# Fitting a minibinder to the strands and charges of a VapC toxin

An exposed protein strand offers backbone hydrogen bonds to almost any sequence that can line up beside it. The chemical problem is to make the side chains fit too, among neighbours that may be acidic, basic or oily. Here a 63-residue minibinder faces such a site on a type II toxin-antitoxin system VapC family toxin.

All structures and binding effects here are computed, not measured in a laboratory.

Target sequence: MKLVLDASVALSWLQLPSQTHSGQALAILEGLIDEPALVPLIWKLEVAQGALRIERSRQATPAMLAKFSTRLKRAPVVNEHRPATTWLPRCVALARQHALTVYDASYLELALWHDAALATFDKRLTQAAYACDLVVIGAEGPANRLESPGVRYGSRRAKSHRPGVTSPRTSSGMPAPPRGARRTRRRPAAAP

Starting binder: MEILLDEYEAKIGDKKWRRFRVGPVDENGEFDPDNTDTVIAPEGKVAAGEAAANAIMDALLAQ

Backbone model:
Amino acid sequence: MKLVLDASVALSWLQLPSQTHSGQALAILEGLIDEPALVPLIWKLEVAQGALRIERSRQATPAMLAKFSTRLKRAPVVNEHRPATTWLPRCVALARQHALTVYDASYLELALWHDAALATFDKRLTQAAYACDLVVIGAEGPANRLESPGVRYGSRRAKSHRPGVTSPRTSSGMPAPPRGARRTRRRPAAAP
Amino acid sequence: MEILLDEYEAKIGDKKWRRFRVGPVDENGEFDPDNTDTVIAPEGKVAAGEAAANAIMDALLAQ
Repeated sequence: MKLVLDASVALSWLQLPSQTHSGQALAILEGLIDEPALVPLIWKLEVAQGALRIERSRQATPAMLAKFSTRLKRAPVVNEHRPATTWLPRCVALARQHALTVYDASYLELALWHDAALATFDKRLTQAAYACDLVVIGAEGPANRLESPGVRYGSRRAKSHRPGVTSPRTSSGMPAPPRGARRTRRRPAAAP
Repeated sequence: MEILLDEYEAKIGDKKWRRFRVGPVDENGEFDPDNTDTVIAPEGKVAAGEAAANAIMDALLAQ
């Protein structure tokens, strides 16, 4: 599936202490190795402006900014190259409809045009993407919280050899055997 | 670390959606909210949502 990448995700690659989604953003970046993300023409300017604001407010060291700049240069992204006559009127219409800036609406227009998923940490853009029936990749949190969880369809588990950002334990602590729904249960009899 | 992918039906407004959560879990099976990806797919795009969630899981396992 094609992916449109919001500037808010890329700015989280700075790994500021104030950022709660940096690990998530890095996982998204690693996934781009196989298939580059699509970005609107404004994306690089938005990322540069956000990074400059962070620099001016002294939230990041020069070393962090240099590392971030290297990540941006290597990030596998592709700009949309359609003539503005094809996308600008739709961006304006979407901006009106969803109370967005035209810049933010350009992410929606690009995702709709390519039938792509949209990765964003921005609340307004997330809500607009739901209204457009797009697949949204975001962070676990209030902006992405579901109102009425329903039928469970199952789960998958796998171990990584890397230390996690959570407590390193082998205990599952997960629910008892299936209660009629499809469930995947992994409990090696000899597991520590 | 253990990586979990959960899949639930969910409602946003009056529409049915499919929610996928992917990320590391602690010893109690709880997701770390700072490192949990959420993929939300409308009913007609569940296969695309599942593919995105599995791609994220594969990326996390390869780290």

Each mutant is built on the baseline, the best design so far, and compared with it. Residues belong to the binder unless marked as the target's.

## 1. E7S and T36Y

Are E7S and T36Y bad news for binding?

Result: No, they are predicted to be good news, and both enter the baseline.

On the first strand, S7 keeps the backbone hydrogen bonds to target Y153 and G154 but stops leaning against that tyrosine. In a loop, Y36 swaps a backbone pairing with target E140 for a different hydrogen bond to it. Neither mutation can take sole credit.

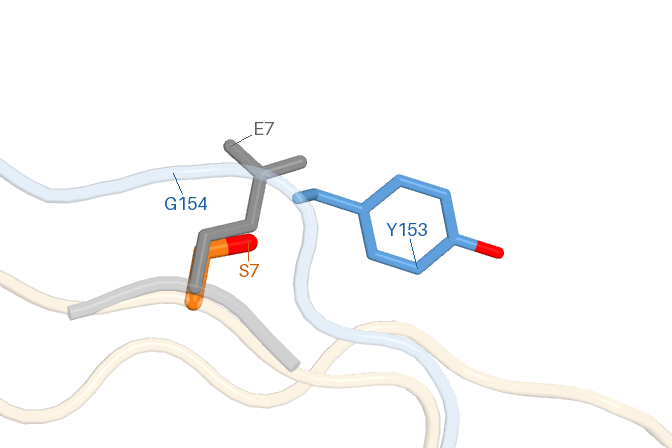
E7S beside target Y153 and G154, with the old side chain gray, the new one orange and target residues blue. Only one of the repeated predictions is pictured each time, with dashes for its possible hydrogen bonds; the description keeps to bonds found in a majority of the models.

## 2. M1D and A62S

Do M1D and A62S make a stronger binder than the baseline?

Result: No, predicted binding is far weaker, and the baseline stays.

Binder M1 pairs its backbone with target S160, while A62, on the helix, has no steady partner. The mutant cannot be placed reliably, leaving the cause open.

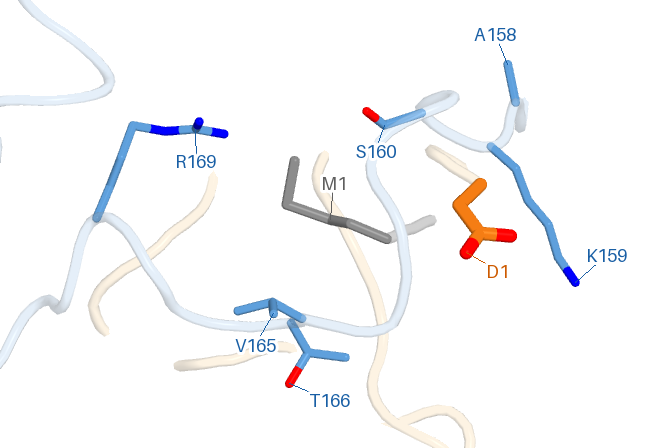
M1D overlaid on the earlier pose, near target A158, K159 and S160.

## 3. A10I

Is it true that the A10I mutant binds more poorly than the baseline?

Result: No, it is predicted to bind more strongly, and A10I is kept.

This first-strand alanine grazes target L146, and isoleucine grazes target N144 instead. Some contacts vanish elsewhere, so contacts hardly explain the gain. Isoleucine's preference for strands may help.

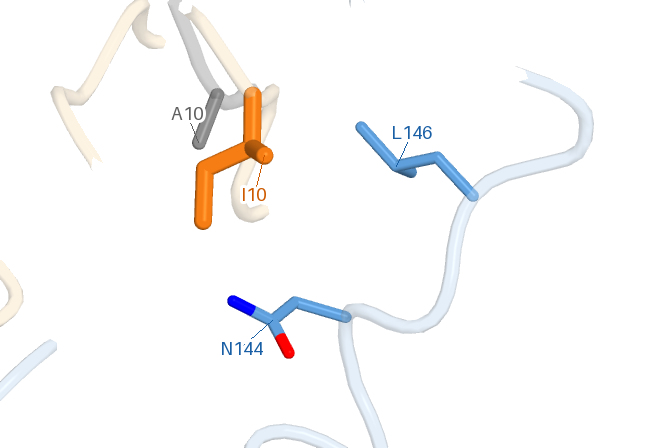
A10I near target N144 and L146.

## 4. D37I and V39W

Where does the mutant with D37I and V39W stand relative to the baseline?

Result: Far behind in predicted binding, so both are dropped.

On the third strand, I37 keeps touching target Q24 and adds target I28 and G138, while W39 stays against target I137. However, I12 loses target Y130 and W17 loses target D133. Tryptophan's bulk may disturb the sheet's seating, though this pair cannot isolate that.

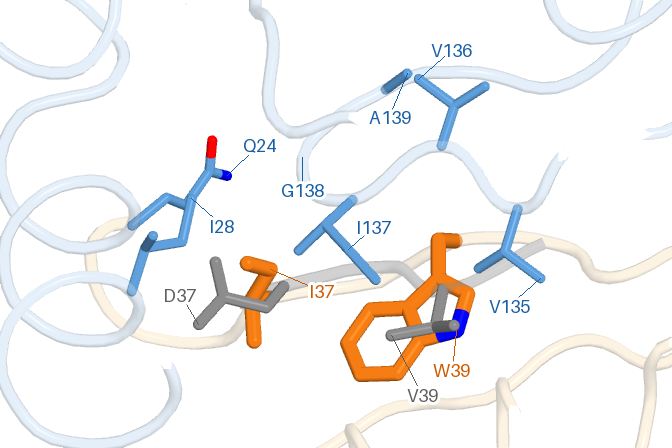
D37I and V39W with target Q24, I28, I137 and G138.

## 5. E2R and A41L

Do E2R and A41L spell trouble for binding?

Result: Yes, the predicted loss is large, and neither is kept.

In the baseline, first-strand E2 forms a salt bridge with target R157, and third-strand A41 brushes target V135. No dependable pose emerges for the mutant. Repulsion between arginines and crowding by leucine are both plausible.

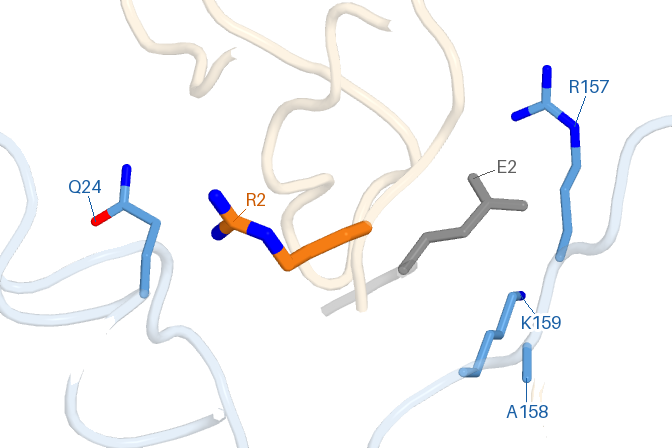
E2R overlaid on the earlier pose, near target R157 and K159.

## 6. P42D and N54E

Is the mutant with P42D and N54E a stronger binder?

Result: No, it is computed to be much weaker, and the baseline holds.

Third-strand P42 rests on target D133 and V135, and helical N54 hydrogen-bonds to target R156. The mutant's placement is uncertain. Aspartate might be repelled by target D133, but either mutation could be responsible.

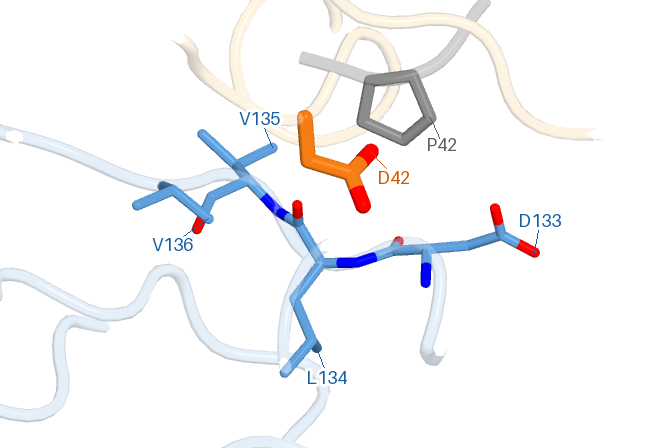
P42D overlaid on the earlier pose, beside target D133 and V135.

## 7. K15L

Is it fair to suspect that K15L weakens binding?

Result: Yes, predicted binding falls sharply, so lysine stays.

From the second strand, K15 makes a salt bridge with target D133. Uncharged leucine cannot replace it, which may be why the mutant finds no convincing pose.

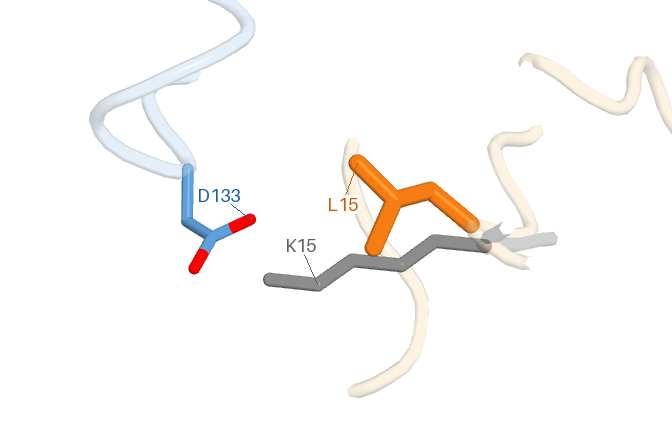
K15L overlaid on the earlier pose, facing target D133.

## 8. Q63Y

Where does Q63Y place the binder against the baseline?

Result: Behind it in modelled binding, so glutamine remains.

At the binder's tail, Q63 hydrogen-bonds to target E30 and, through its backbone, to target R162. Tyrosine only lies against that arginine. The lost polar contacts probably outweigh what the ring offers.

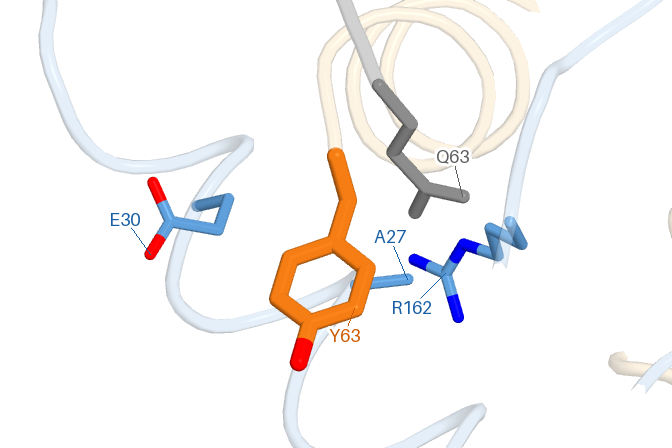
Q63Y with target A27, E30 and R162.

## 9. K15N and P24H

Are K15N and P24H bad news for binding?

Result: Yes, very bad by prediction, and both are discarded.

Second-strand P24 has no steady contact in the baseline, and the mutant has no reliable pose. Asparagine is polar but cannot form lysine's salt bridge with target D133. Alongside K15L, this suggests the charge matters, although P24H may contribute.

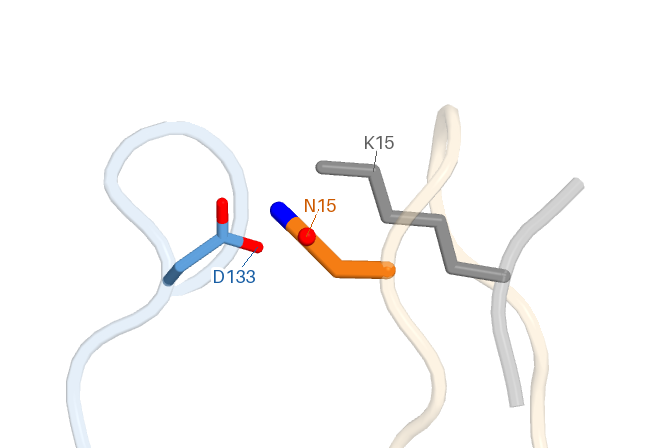
K15N overlaid on the earlier pose, beside target D133.

## 10. K45R

Does K45R give a stronger binder than the baseline?

Result: No, the expected binding is far weaker, and K45 stays.

Both side chains reach from a loop to pair with target D115 and touch target V135. Arginine, however, loses the hydrogen bond to the backbone of target D133, and the pose shifts. The site seems to need lysine's compact tip as well as its charge.

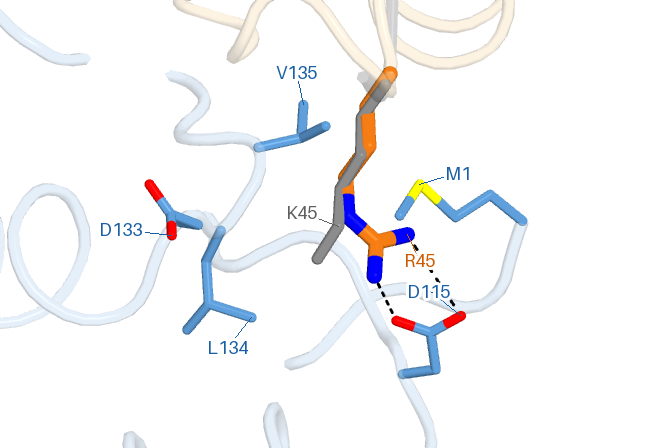
K45R among target D115, D133 and V135.

## 11. L5Q

Is it true that the L5Q mutant binds more poorly?

Result: No, predicted binding is comparable, and the baseline is unchanged.

Either residue pairs with target R156 through the first strand's backbone. That bond needs no particular side chain, which likely explains the tolerance.

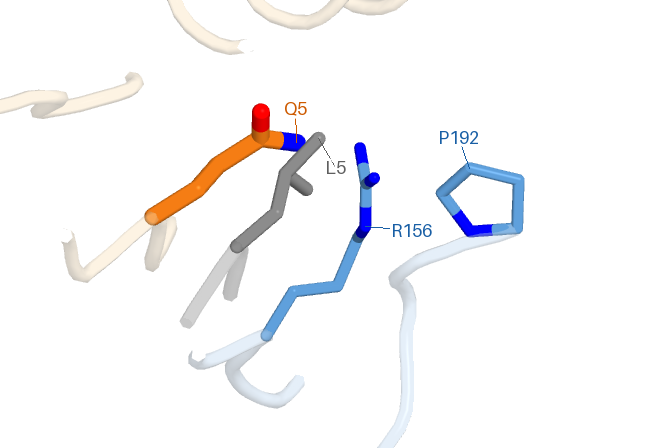
L5Q near target R156 and P192.

## 12. V39F

Where does V39F stand relative to the baseline?

Result: Far behind in computed binding, so valine is retained.

Phenylalanine keeps the contact with target I137 and adds target V135, but neighbouring T38 loses its backbone pairing with target G138. As in the mutant containing V39W, I12 and W17 lose target Y130 and D133, respectively. A large ring here appears to pry the surrounding interface apart.

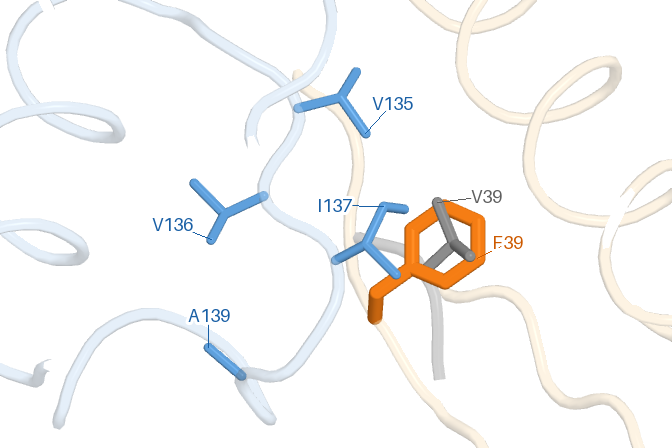
V39F near target V135 and I137, with the old binder overlaid on the new pose.

## 13. I12V and L61H

Do I12V and L61H harm binding?

Result: Yes, severely in the prediction, and neither carries forward.

Shortened to valine, first-strand residue 12 leaves target Y130 for target P142 and N144. On the helix, H61 still touches target A158 and adds a hydrogen bond to the backbone of target K159. Losing the tyrosine contact is a plausible cause, but the mutations are not separated.

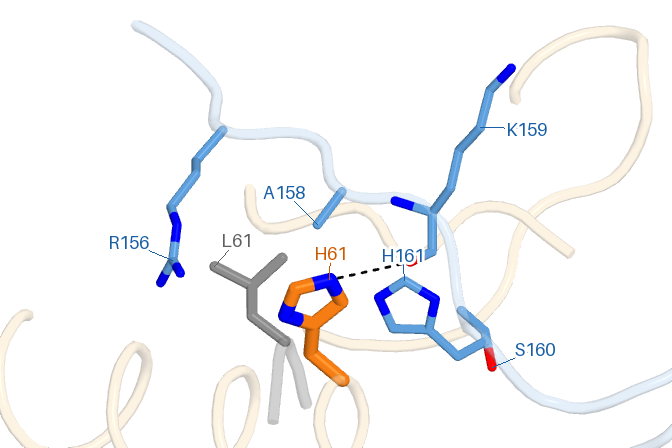
L61H beside target A158 and K159.

## 14. D37L

Is the D37L mutant a stronger binder than the baseline?

Result: Yes, it is predicted to be stronger and becomes the baseline.

Aspartate touches only target Q24, whereas leucine also reaches target I28 and F121. Covering these oily side chains with an uncharged one probably drives the gain. Together with V39F, this points toward V39W as the trouble in mutant 4, though D37I is untested alone.

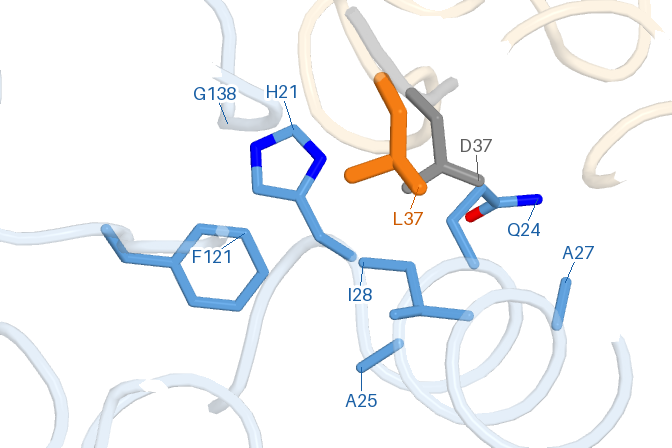
D37L with target Q24, I28 and F121.

## 15. E2I

Should we expect the E2I mutant to bind more poorly?

Result: No, modelled binding is about the same, and E2 stays.

Isoleucine gives up the salt bridge but still lies along target R157, while E9 gains contacts with target Y153. The bridge thus looks dispensable, and its loss alone is unlikely to explain mutant 5.

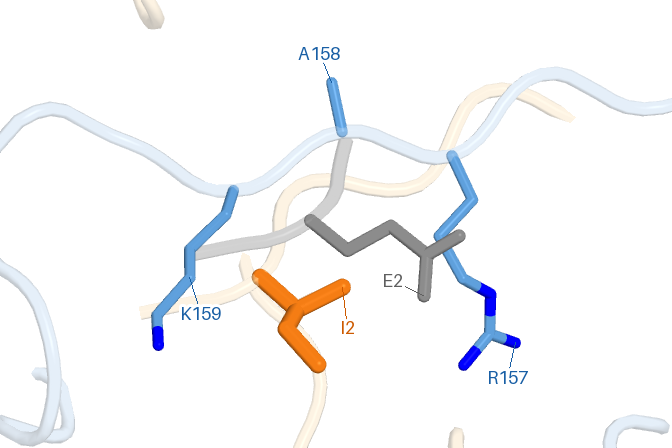
E2I beside target R157, A158 and K159.

## 16. A52S

Where does A52S leave the binder relative to the baseline?

Result: Level in predicted binding, so it is not adopted.

Alanine and serine both just skim target I137 from the helix. A small hydroxyl apparently matters little at so light a contact.

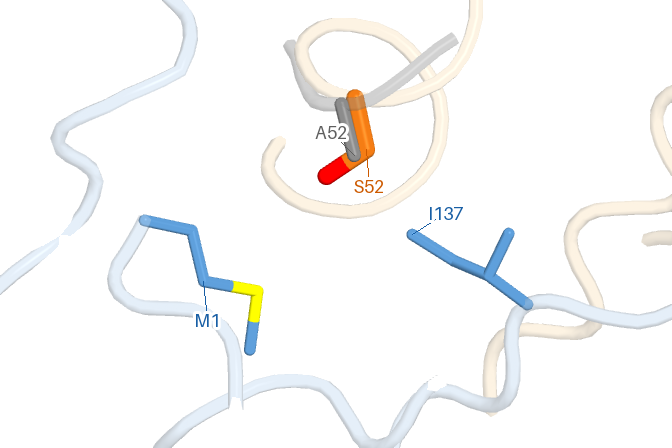
A52S near target M1 and I137.

## 17. R18L and A48F

Are R18L and A48F bad news for binding?

Result: Yes, predicted binding is far worse, and the baseline stands.

Second-strand R18 lies against target Y153, and helical A48 against target M1. The mutant cannot be positioned with confidence. Leucine may suit the tyrosine less well, or phenylalanine may overfill alanine's space.

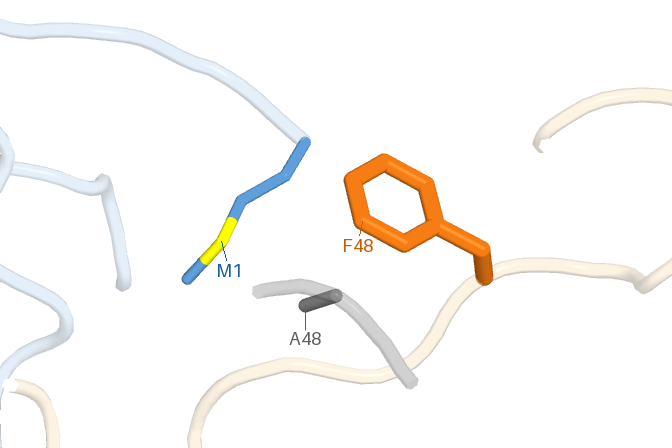
A48F overlaid on the earlier pose, next to target M1.

## The overall best design

The best design carries E7S, A10I, T36Y and D37L. It is predicted to bind far better than the start, with a confidently modelled interface.

Final binder: MEILLDSYEIKIGDKKWRRFRVGPVDENGEFDPDNYLTVIAPEGKVAAGEAAANAIMDALLAQ

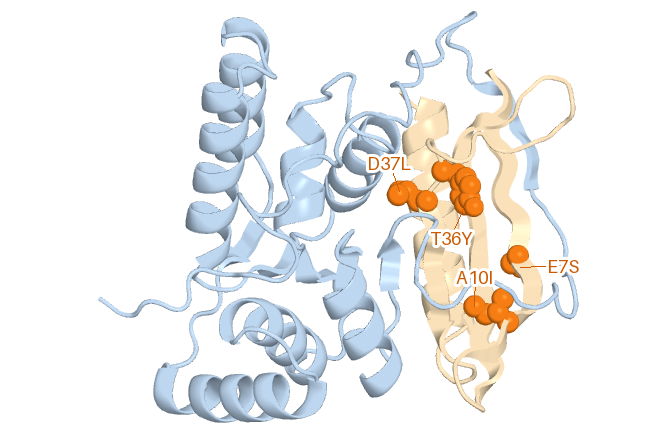
The final complex, with the target pale blue, the binder pale orange and side chains that differ from the start as orange spheres.

## What this target wants

The predictions favor a binder that pairs backbones along two stretches: its first strand with target residues from G150 to S160, and its third with target V136 and G138. Along the first strand, position 2 tolerates isoleucine and position 5 glutamine. Isoleucine is preferred to alanine at 10, where it meets target L146 in the final design. S7 and Y36 are supported only as a pair.

Around target D133 and D115, the predictions favor lysines at 15 and 45, with even arginine a poor substitute at 45. They also favor leucine at 37 against target I28 and F121, compact valine at 39 against target I137, and hydrogen-bonding glutamine at 63 near target E30. The packing of I12 and W17 around target Y130 looks worth preserving.

They disfavor aromatic rings at 39, tyrosine at 63 and loss of charge at 15. Less certainly, since the evidence comes from double mutants, they warn against like charges beside target R157 or D133, aspartate at binder position 1, and extra bulk at 41 or 48.